The target is the thiosulfate sulfurtransferase PspE: MKHITIDALQDALQTGTEAHIIDVRTPEEFNEGHIKGAKNIPLDTIPASVDSFNDEDEYIIICKRGGRALQAAEYLDNEHLNITVVDQGMDDWKGEITK

The starting design is a 94-residue minibinder: SKGEEDRLKIELKKKIRNLTFQAWFPPPEKGDLSDEEGPEIFEKNKELFKKAMDLQSEYVNLIEKGPYEDLIKIFEEFLKKLEILTEELKKKNQ

Here is the predicted structure of the unmutated complex.
């Protein structure tokens, strides 16, 4: 399973890289502000959502500070999905925020 | 009926995945405290987490293949085995 930093993610998005970003924070946290284009799949719903992932796509998993993202990413990686986890999270995000 | 069997298989596979996840990747209080503690707990218990994921995969497959009349029994066997692994985790982290 791959790891990237929050700053590396920001650099990739600024260059126009398309990414499948999965935000595993609560809906309340997501609605307060999230990365543009991110999809909210709260951590506790990740197992129920496994079949919605495409095994040919890369998914980047983010949360507030990295812990929930690692939990989700370890689970999804065991389901043989192509997963990259962000080591930090939205607390350290310096880019644009959408509501 | 075949329709009832298919729906029960879908439901039980989802329950197996949810229960395994909640037992071994419990959400802490609303995210803030677990973001740093979760990875450490996972690494400390990596072999037990692997056993739990292997158990999940085994029983998801057994549900998929099983005849309708056996599905509840298969699920109950999963629950007993998951409880044993969960107790091992509790003892290791006392």
């Amino acid at each position: 399973m791959k790891h990237i930093t929050i700053d590396a993610l920001q650099d990739a998005l600024q260059t126009g890289t398309e990414a499948h970003i999965i935000d595993v924070r609560t809906p309340e946290e997501f609605n307060e502000g999230h990365i543009k284009g991110a999809k909210n799949i709260p951590l506790d719903t990740i197992p129920a959502s496994v079949d919605s992932f495409n095994d040919e796509d890369e998914y980047i998993i983010i949360c507030k500070r990295g812990g929930r993202a690692l939990q989700a990413a370890e689970y999804l990686d065991n389901e043989h999905l192509n997963i990259t986890v962000v080591d930090q999270g939205m607390d350290d995000w310096k880019g644009e925020i959408t509501k | 009926s075949k329709g009832e069997e298919d729906r029960l298989k879908i439901e039980l596979k989802k329950k197996i995945r949810n229960l395994t996840f909640q037992a071994w990747f419990p959400p802490p209080e609303k995210g803030d405290l677990s973001d740093e503690e979760g990875p450490e707990i996972f690494e400390k218990n990596k072999e037990l987490f692997k056993k739990a994921m292997d158990l999940q995969s085994e029983y998801v497959n057994l549900i998929e293949k099983g005849p309708y009349e056996d599905l509840i029994k298969i699920f109950e066997e999963f629950l007993k085995k998951l409880e044993i692994l969960t107790e091992e985790l509790k003892k290791k982290n006392q």

The site on PspE is mostly helical. Leu43, Pro47, Ala48, Val50 and Asp51 form one part of it, while a loop carrying Arg65 and Gly66 leads into a helix that presents Gly67, Arg68, Leu70, Gln71, Glu74, Tyr75, Asn78 and Glu79. The binder meets this surface with two helices and the loop between them.

All structures and binding outcomes here are computed predictions, with nothing measured. Each trial is compared with the baseline, meaning the best design so far.

## Trial 1: Phe21→Met

Phe21, on the binder's first helix, rests against the target's Leu43, Pro47 and Tyr75. Methionine here is predicted to impair binding. The variant cannot be placed reliably on the target, but a flexible chain probably covers this hydrophobic patch less well than a flat ring.

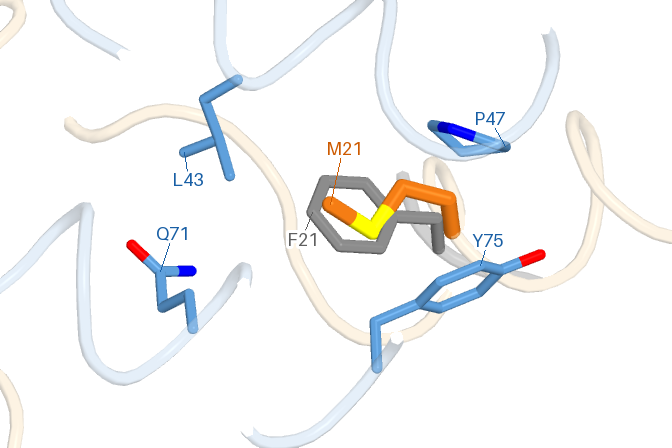
Phe21→Met, with the old side chain in gray, the new one in orange, and target residues Leu43, Pro47, Gln71 and Tyr75 in blue. These views use one predicted model apiece and draw its polar contacts as dashes; only those that persist from model to model count as bonds in the text.

## Trial 2: Arg17→Ile

One turn earlier, the binder's Arg17 forms a salt bridge with target Glu79. The prediction for isoleucine is impaired binding, with no dependable model of the complex. A short, uncharged side chain cannot make that bridge, which is the likely cost.

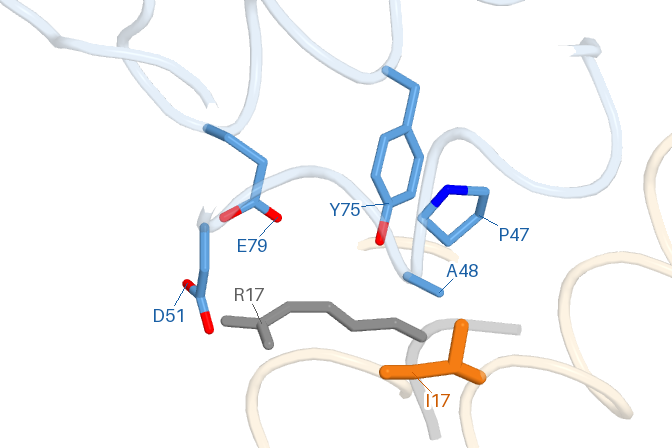
Arg17→Ile beside target Pro47, Asp51, Tyr75 and Glu79.

## Trial 3: Met53→Asn

Met53, on the binder's second helix, lies against target Tyr75 and Asn78. Substituting asparagine is predicted to impair binding. The bound arrangement is uncertain, though a shorter, polar residue is plausibly a poor partner for the tyrosine ring.

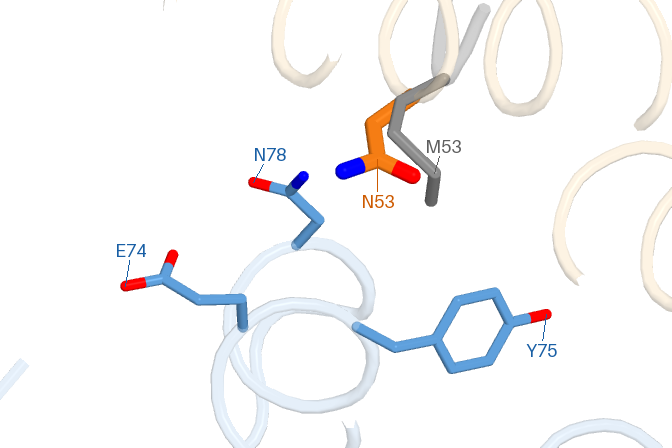
Met53→Asn with target Glu74, Tyr75 and Asn78.

## Trial 4: Asn18→Thr

The binder's Asn18, on the first helix, only grazes target Pro47 and Ala48. Threonine is predicted to improve binding, and it enters the baseline.

Thr18 itself just brushes Pro47, but its neighbor Arg17 gains packing against that proline and a salt bridge to target Asp51. The benefit may therefore be indirect, with the compact threonine letting the arginine settle into a better position.

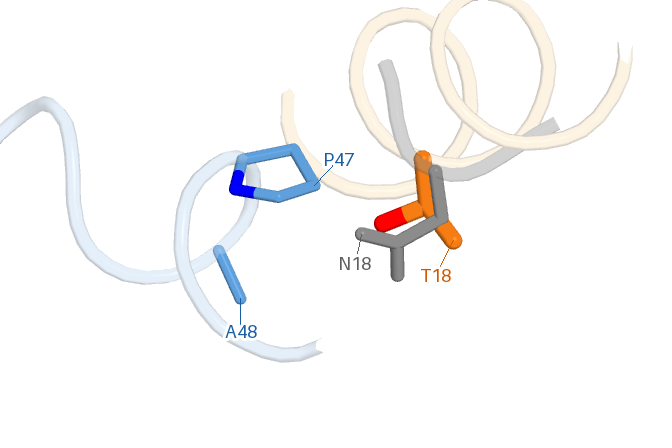
Asn18→Thr next to target Pro47 and Ala48.

## Trial 5: Asp35→Glu

Asp35, in the binder's loop, leans on target Arg65. Lengthening it to glutamate leaves predicted binding essentially unchanged, so aspartate stays. Glu35 makes only glancing contact with target Arg65 and Asp87, suggesting that the extra reach finds nothing useful.

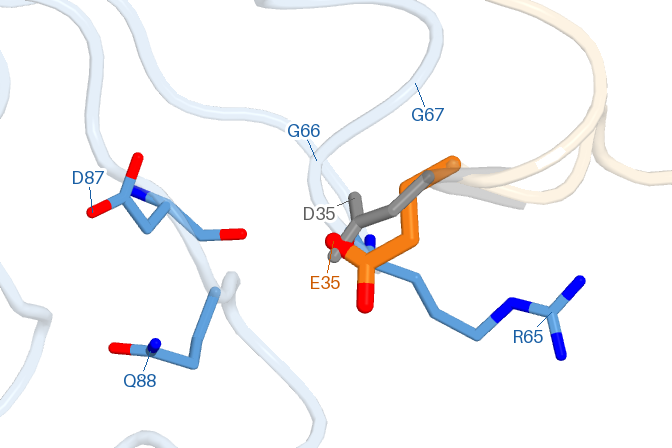
Asp35→Glu near target Arg65, Gly66, Gly67 and Asp87.

## Trial 6: Arg17→Pro

The binder's Arg17 now lies along target Pro47 and Val50 and pairs with both Asp51 and Glu79. Proline is predicted to impair binding severely, and no trustworthy pose emerges. It cannot form either salt bridge and, lacking a backbone NH, probably disturbs the helix too.

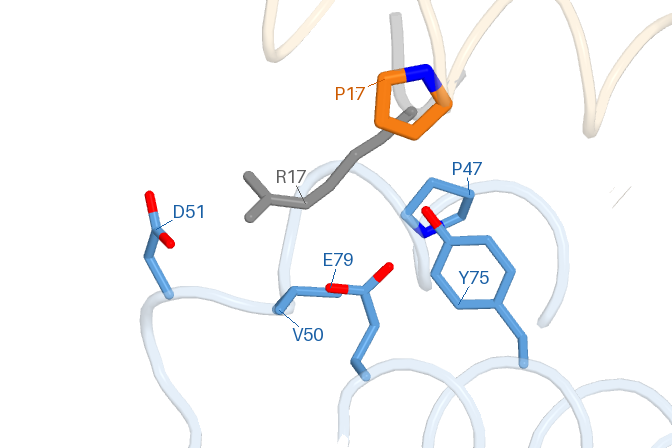
Arg17→Pro with target Pro47, Val50, Asp51 and Glu79.

## Trial 7: Phe42→Val

On the binder's second helix, Phe42 contacts target Glu74. Predicted binding improves with valine, which is carried forward. Val42 touches the same glutamate, so the contacts do not explain the gain. Perhaps the smaller side chain is easier to accommodate.

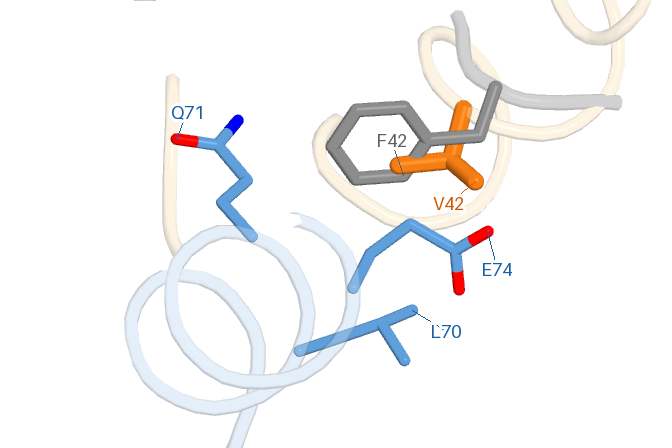
Phe42→Val beside target Leu70, Gln71 and Glu74.

## Trial 8: Ser34→Trp

Ser34, in the binder's loop, skims target Gly67, Arg68 and Gln71. Tryptophan is predicted to impair binding and is not kept.

The indole reaches target Leu43, Arg68 and Gln71, but binder Phe49 loses its contact with target Glu74. The added bulk may gain local packing at the expense of the fit elsewhere.

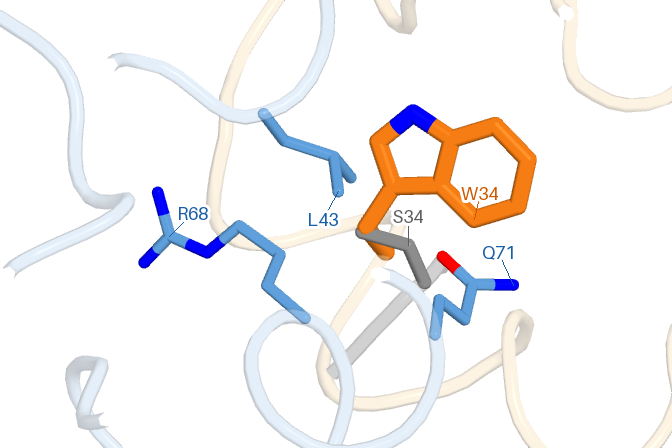
Ser34→Trp with target Leu43, Arg68 and Gln71.

## Trial 9: Arg17→Phe

This substitution puts an aromatic ring where binder Arg17 meets target Pro47, Val50, Asp51 and Glu79. A large impairment of binding is predicted, without a reliable structure. The ring could in principle cover the proline and valine, but it offers no charge to the carboxylates, which likely explains the loss.

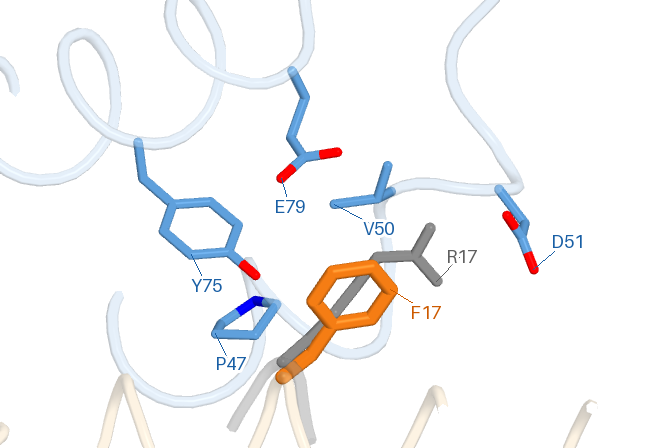
Arg17→Phe near target Pro47, Val50, Asp51 and Glu79.

## Trial 10: Phe49→His

Phe49, on the binder's second helix, sits against target Glu74 and Asn78. Histidine impairs predicted binding, so phenylalanine remains.

His49 holds no stable contact with the target, and the binder shifts. Its loop gains backbone hydrogen bonds from Asp32 and Asp35 to target Arg65 and from Leu33 to target Gly67, while Asp35 loses its hold on target Gly67 and Arg68. The larger, less polar ring seems to help seat the whole binder.

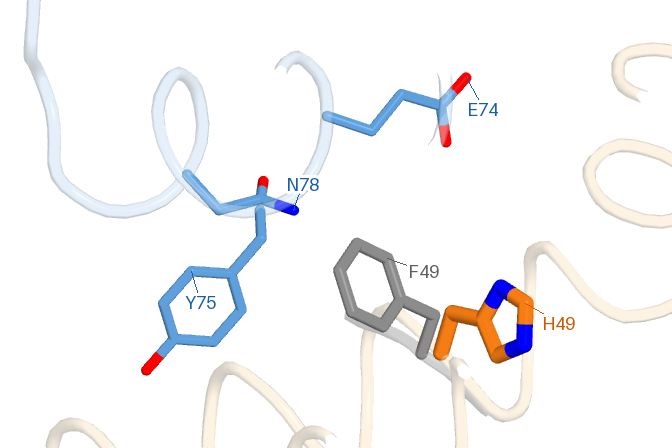
Phe49→His beside target Glu74, Tyr75 and Asn78.

## Trial 11: Arg17→Gln

Here a neutral amide replaces the binder arginine that bridges target Asp51 and Glu79. Glutamine is predicted to impair binding greatly, and the docking becomes uncertain. Since it is polar and comfortable in helices, the result suggests that arginine's charge and reach are what matter.

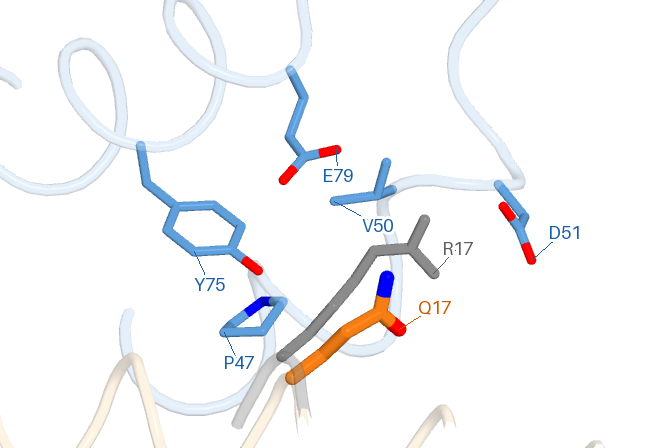
Arg17→Gln with target Pro47, Val50, Asp51 and Glu79.

## Trial 12: Gly38→Val

Gly38, early in the binder's second helix, makes marginal contact with target Gly67, Leu70 and Gln71. Valine brings a large predicted improvement in binding and joins the baseline.

Val38 nestles against target Leu70 and Gln71. Elsewhere, binder Lys14, Phe21 and Trp24 gain contacts with target Ala48, Gln71 and Glu74, respectively, although binder Asp35 gives up its hydrogen bonds and packing at target Gly67 and Arg68. Valine probably fills space that glycine leaves empty, with the added packing outweighing the lost loop interactions.

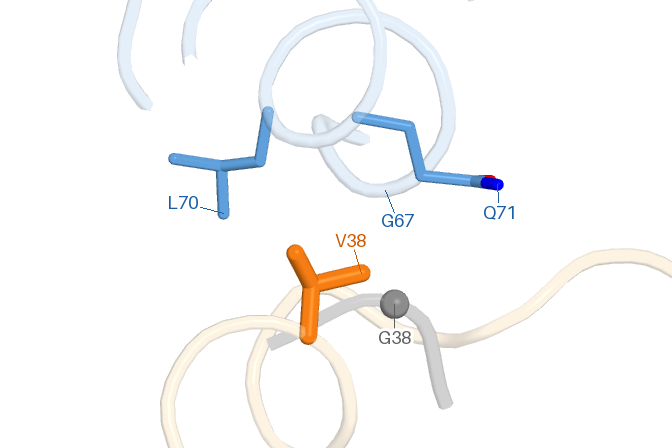
Gly38→Val next to target Gly67, Leu70 and Gln71.

## Trial 13: Trp24→Met

At the end of the binder's first helix, Trp24 covers target Glu74, Tyr75 and Asn78. Methionine makes no appreciable difference to predicted binding, and the baseline keeps tryptophan.

Met24 only brushes target Tyr75 and Asn78, but binder Phe25 and Gln56 gain packing against target Glu74 and Tyr75, respectively. These contacts may compensate for the missing indole.

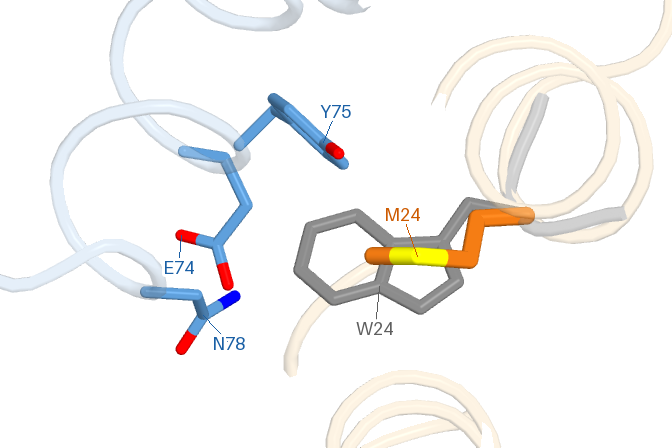
Trp24→Met with target Glu74, Tyr75 and Asn78.

## Trial 14: Phe21→Met

This substitution recurs on a baseline where binder Phe21 touches target Gln71 as well as Leu43, Pro47 and Tyr75. Now it is predicted to impair binding severely, again leaving no credible pose. The gains elsewhere apparently do not make the ring dispensable.

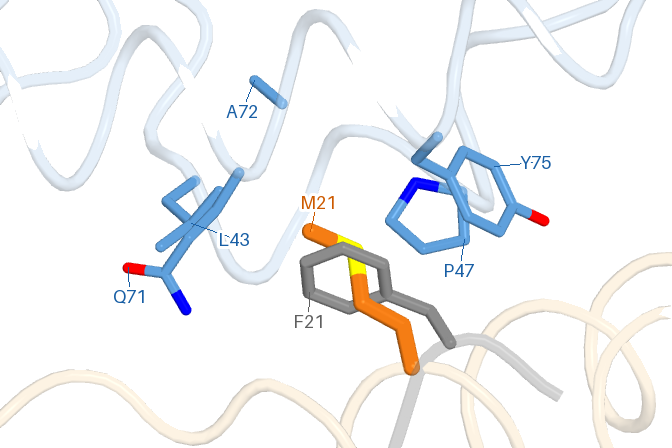
Phe21→Met among target Leu43, Pro47, Gln71, Ala72 and Tyr75.

## Trial 15: Phe21→His

Histidine puts a different flat ring at the same binder position, facing target Leu43, Pro47, Gln71 and Tyr75. Predicted binding is strongly impaired, and the complex cannot be modelled with confidence. Taken with methionine, this suggests that the patch needs a side chain that is both aromatic and hydrophobic.

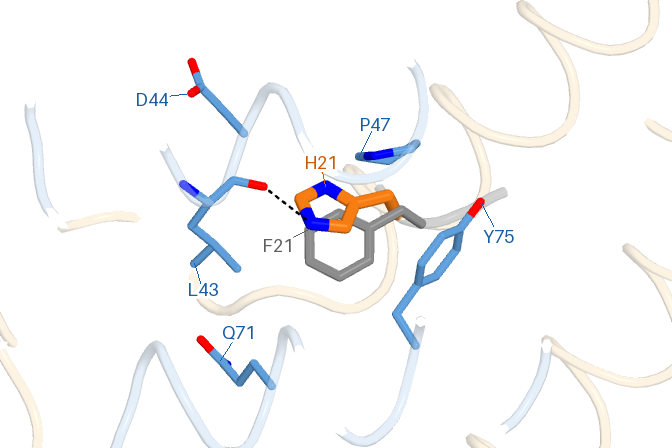
Phe21→His among target Leu43, Pro47, Gln71 and Tyr75.

## Trial 16: Thr18→Tyr

The binder's Thr18 lightly touches target Pro47 and Ala48. Tyrosine is predicted to impair binding by a wide margin.

Despite its size, Tyr18 only skims target Asp44 and Pro47. Binder Lys14 loses target Ala48, and binder Trp24 loses target Glu74 and Tyr75. The binder's loop gains backbone hydrogen bonds to target Arg65 and Gly67, but its Asp35 approaches the like-charged target Asp87. The bulky ring probably unsettles the seating of the first helix.

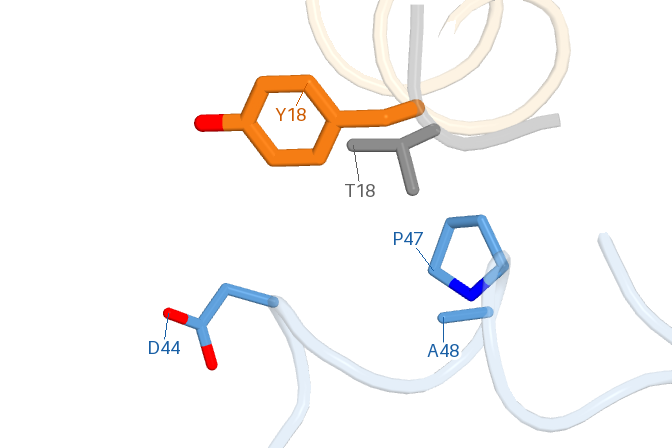
Thr18→Tyr beside target Asp44, Pro47 and Ala48.

## Trial 17: Asp35→Ala

In the current baseline, binder Asp35 rests on target Gly66. With alanine, predicted binding is about the same, and the substitution is not adopted. Ala35 keeps that contact, so the carboxylate appears to contribute little here.

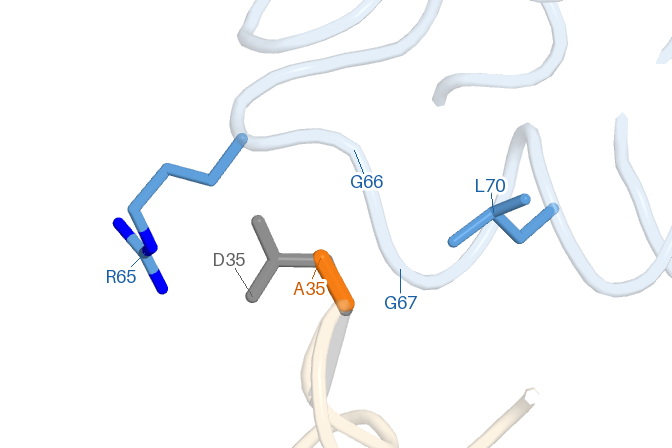
Asp35→Ala near target Arg65, Gly66, Gly67 and Leu70.

## Trial 18: Leu33→Asn

Leu33, in the binder's loop, lies against target Gln71. Asparagine, similar in size but polar, is predicted to impair binding sharply.

Asn33 finds no lasting partner on the target. Binder Trp24 loses target Tyr75 and Asn78, and binder Asp32 loses target Arg68, while binder Asp35 and Val38 pick up contacts around target Gly67. Leucine likely anchors the loop in a way that supports the surrounding interface.

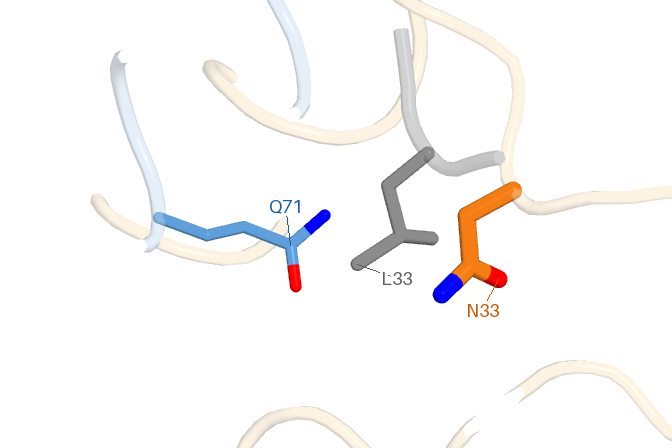
Leu33→Asn next to target Gln71.

## The final design

The best design of the series carries Asn18→Thr, Gly38→Val and Phe42→Val. Its interface is modelled with confidence, and it is predicted to bind far better than the starting design.

Its sequence is: SKGEEDRLKIELKKKIRTLTFQAWFPPPEKGDLSDEEVPEIVEKNKELFKKAMDLQSEYVNLIEKGPYEDLIKIFEEFLKKLEILTEELKKKNQ

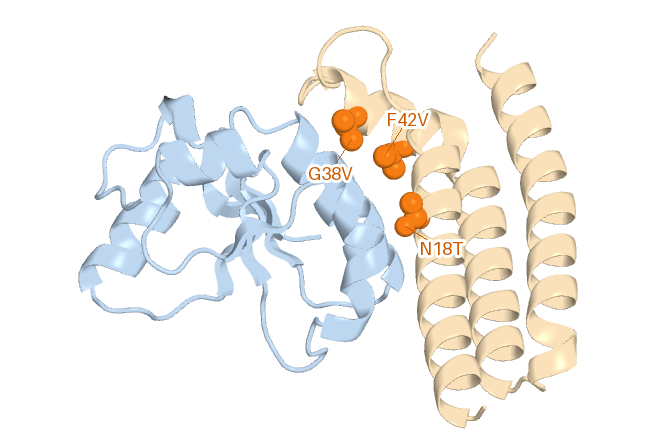
The whole final complex, with the target in pale blue, the binder in pale orange, and side chains that differ from the start as orange spheres.

## What PspE wants from a binder

On the binder's first helix, the predictions favor arginine at 17, spanning target Asp51 and Glu79, and phenylalanine at 21, against target Leu43, Pro47, Gln71 and Tyr75. Position 18 does best with a compact threonine. In the loop, they favor hydrophobic Leu33 against target Gln71.

On the second helix, they favor valine at 38, against target Leu70 and Gln71, and at 42, against target Glu74. Binder Phe49 and Met53 are both preferred to the polar replacements tried. Binder Gln56 hydrogen-bonds to target Tyr75 and Glu79, though no trial tests its contribution. Other binder positions are more forgiving: 24 accepts methionine, and 35 accepts glutamate or alanine.

The predictions argue against removing the charge at binder position 17, replacing the phenyl ring at 21, leaving glycine at 38, putting large aromatics at 18 or 34, and making 33, 49 or 53 polar.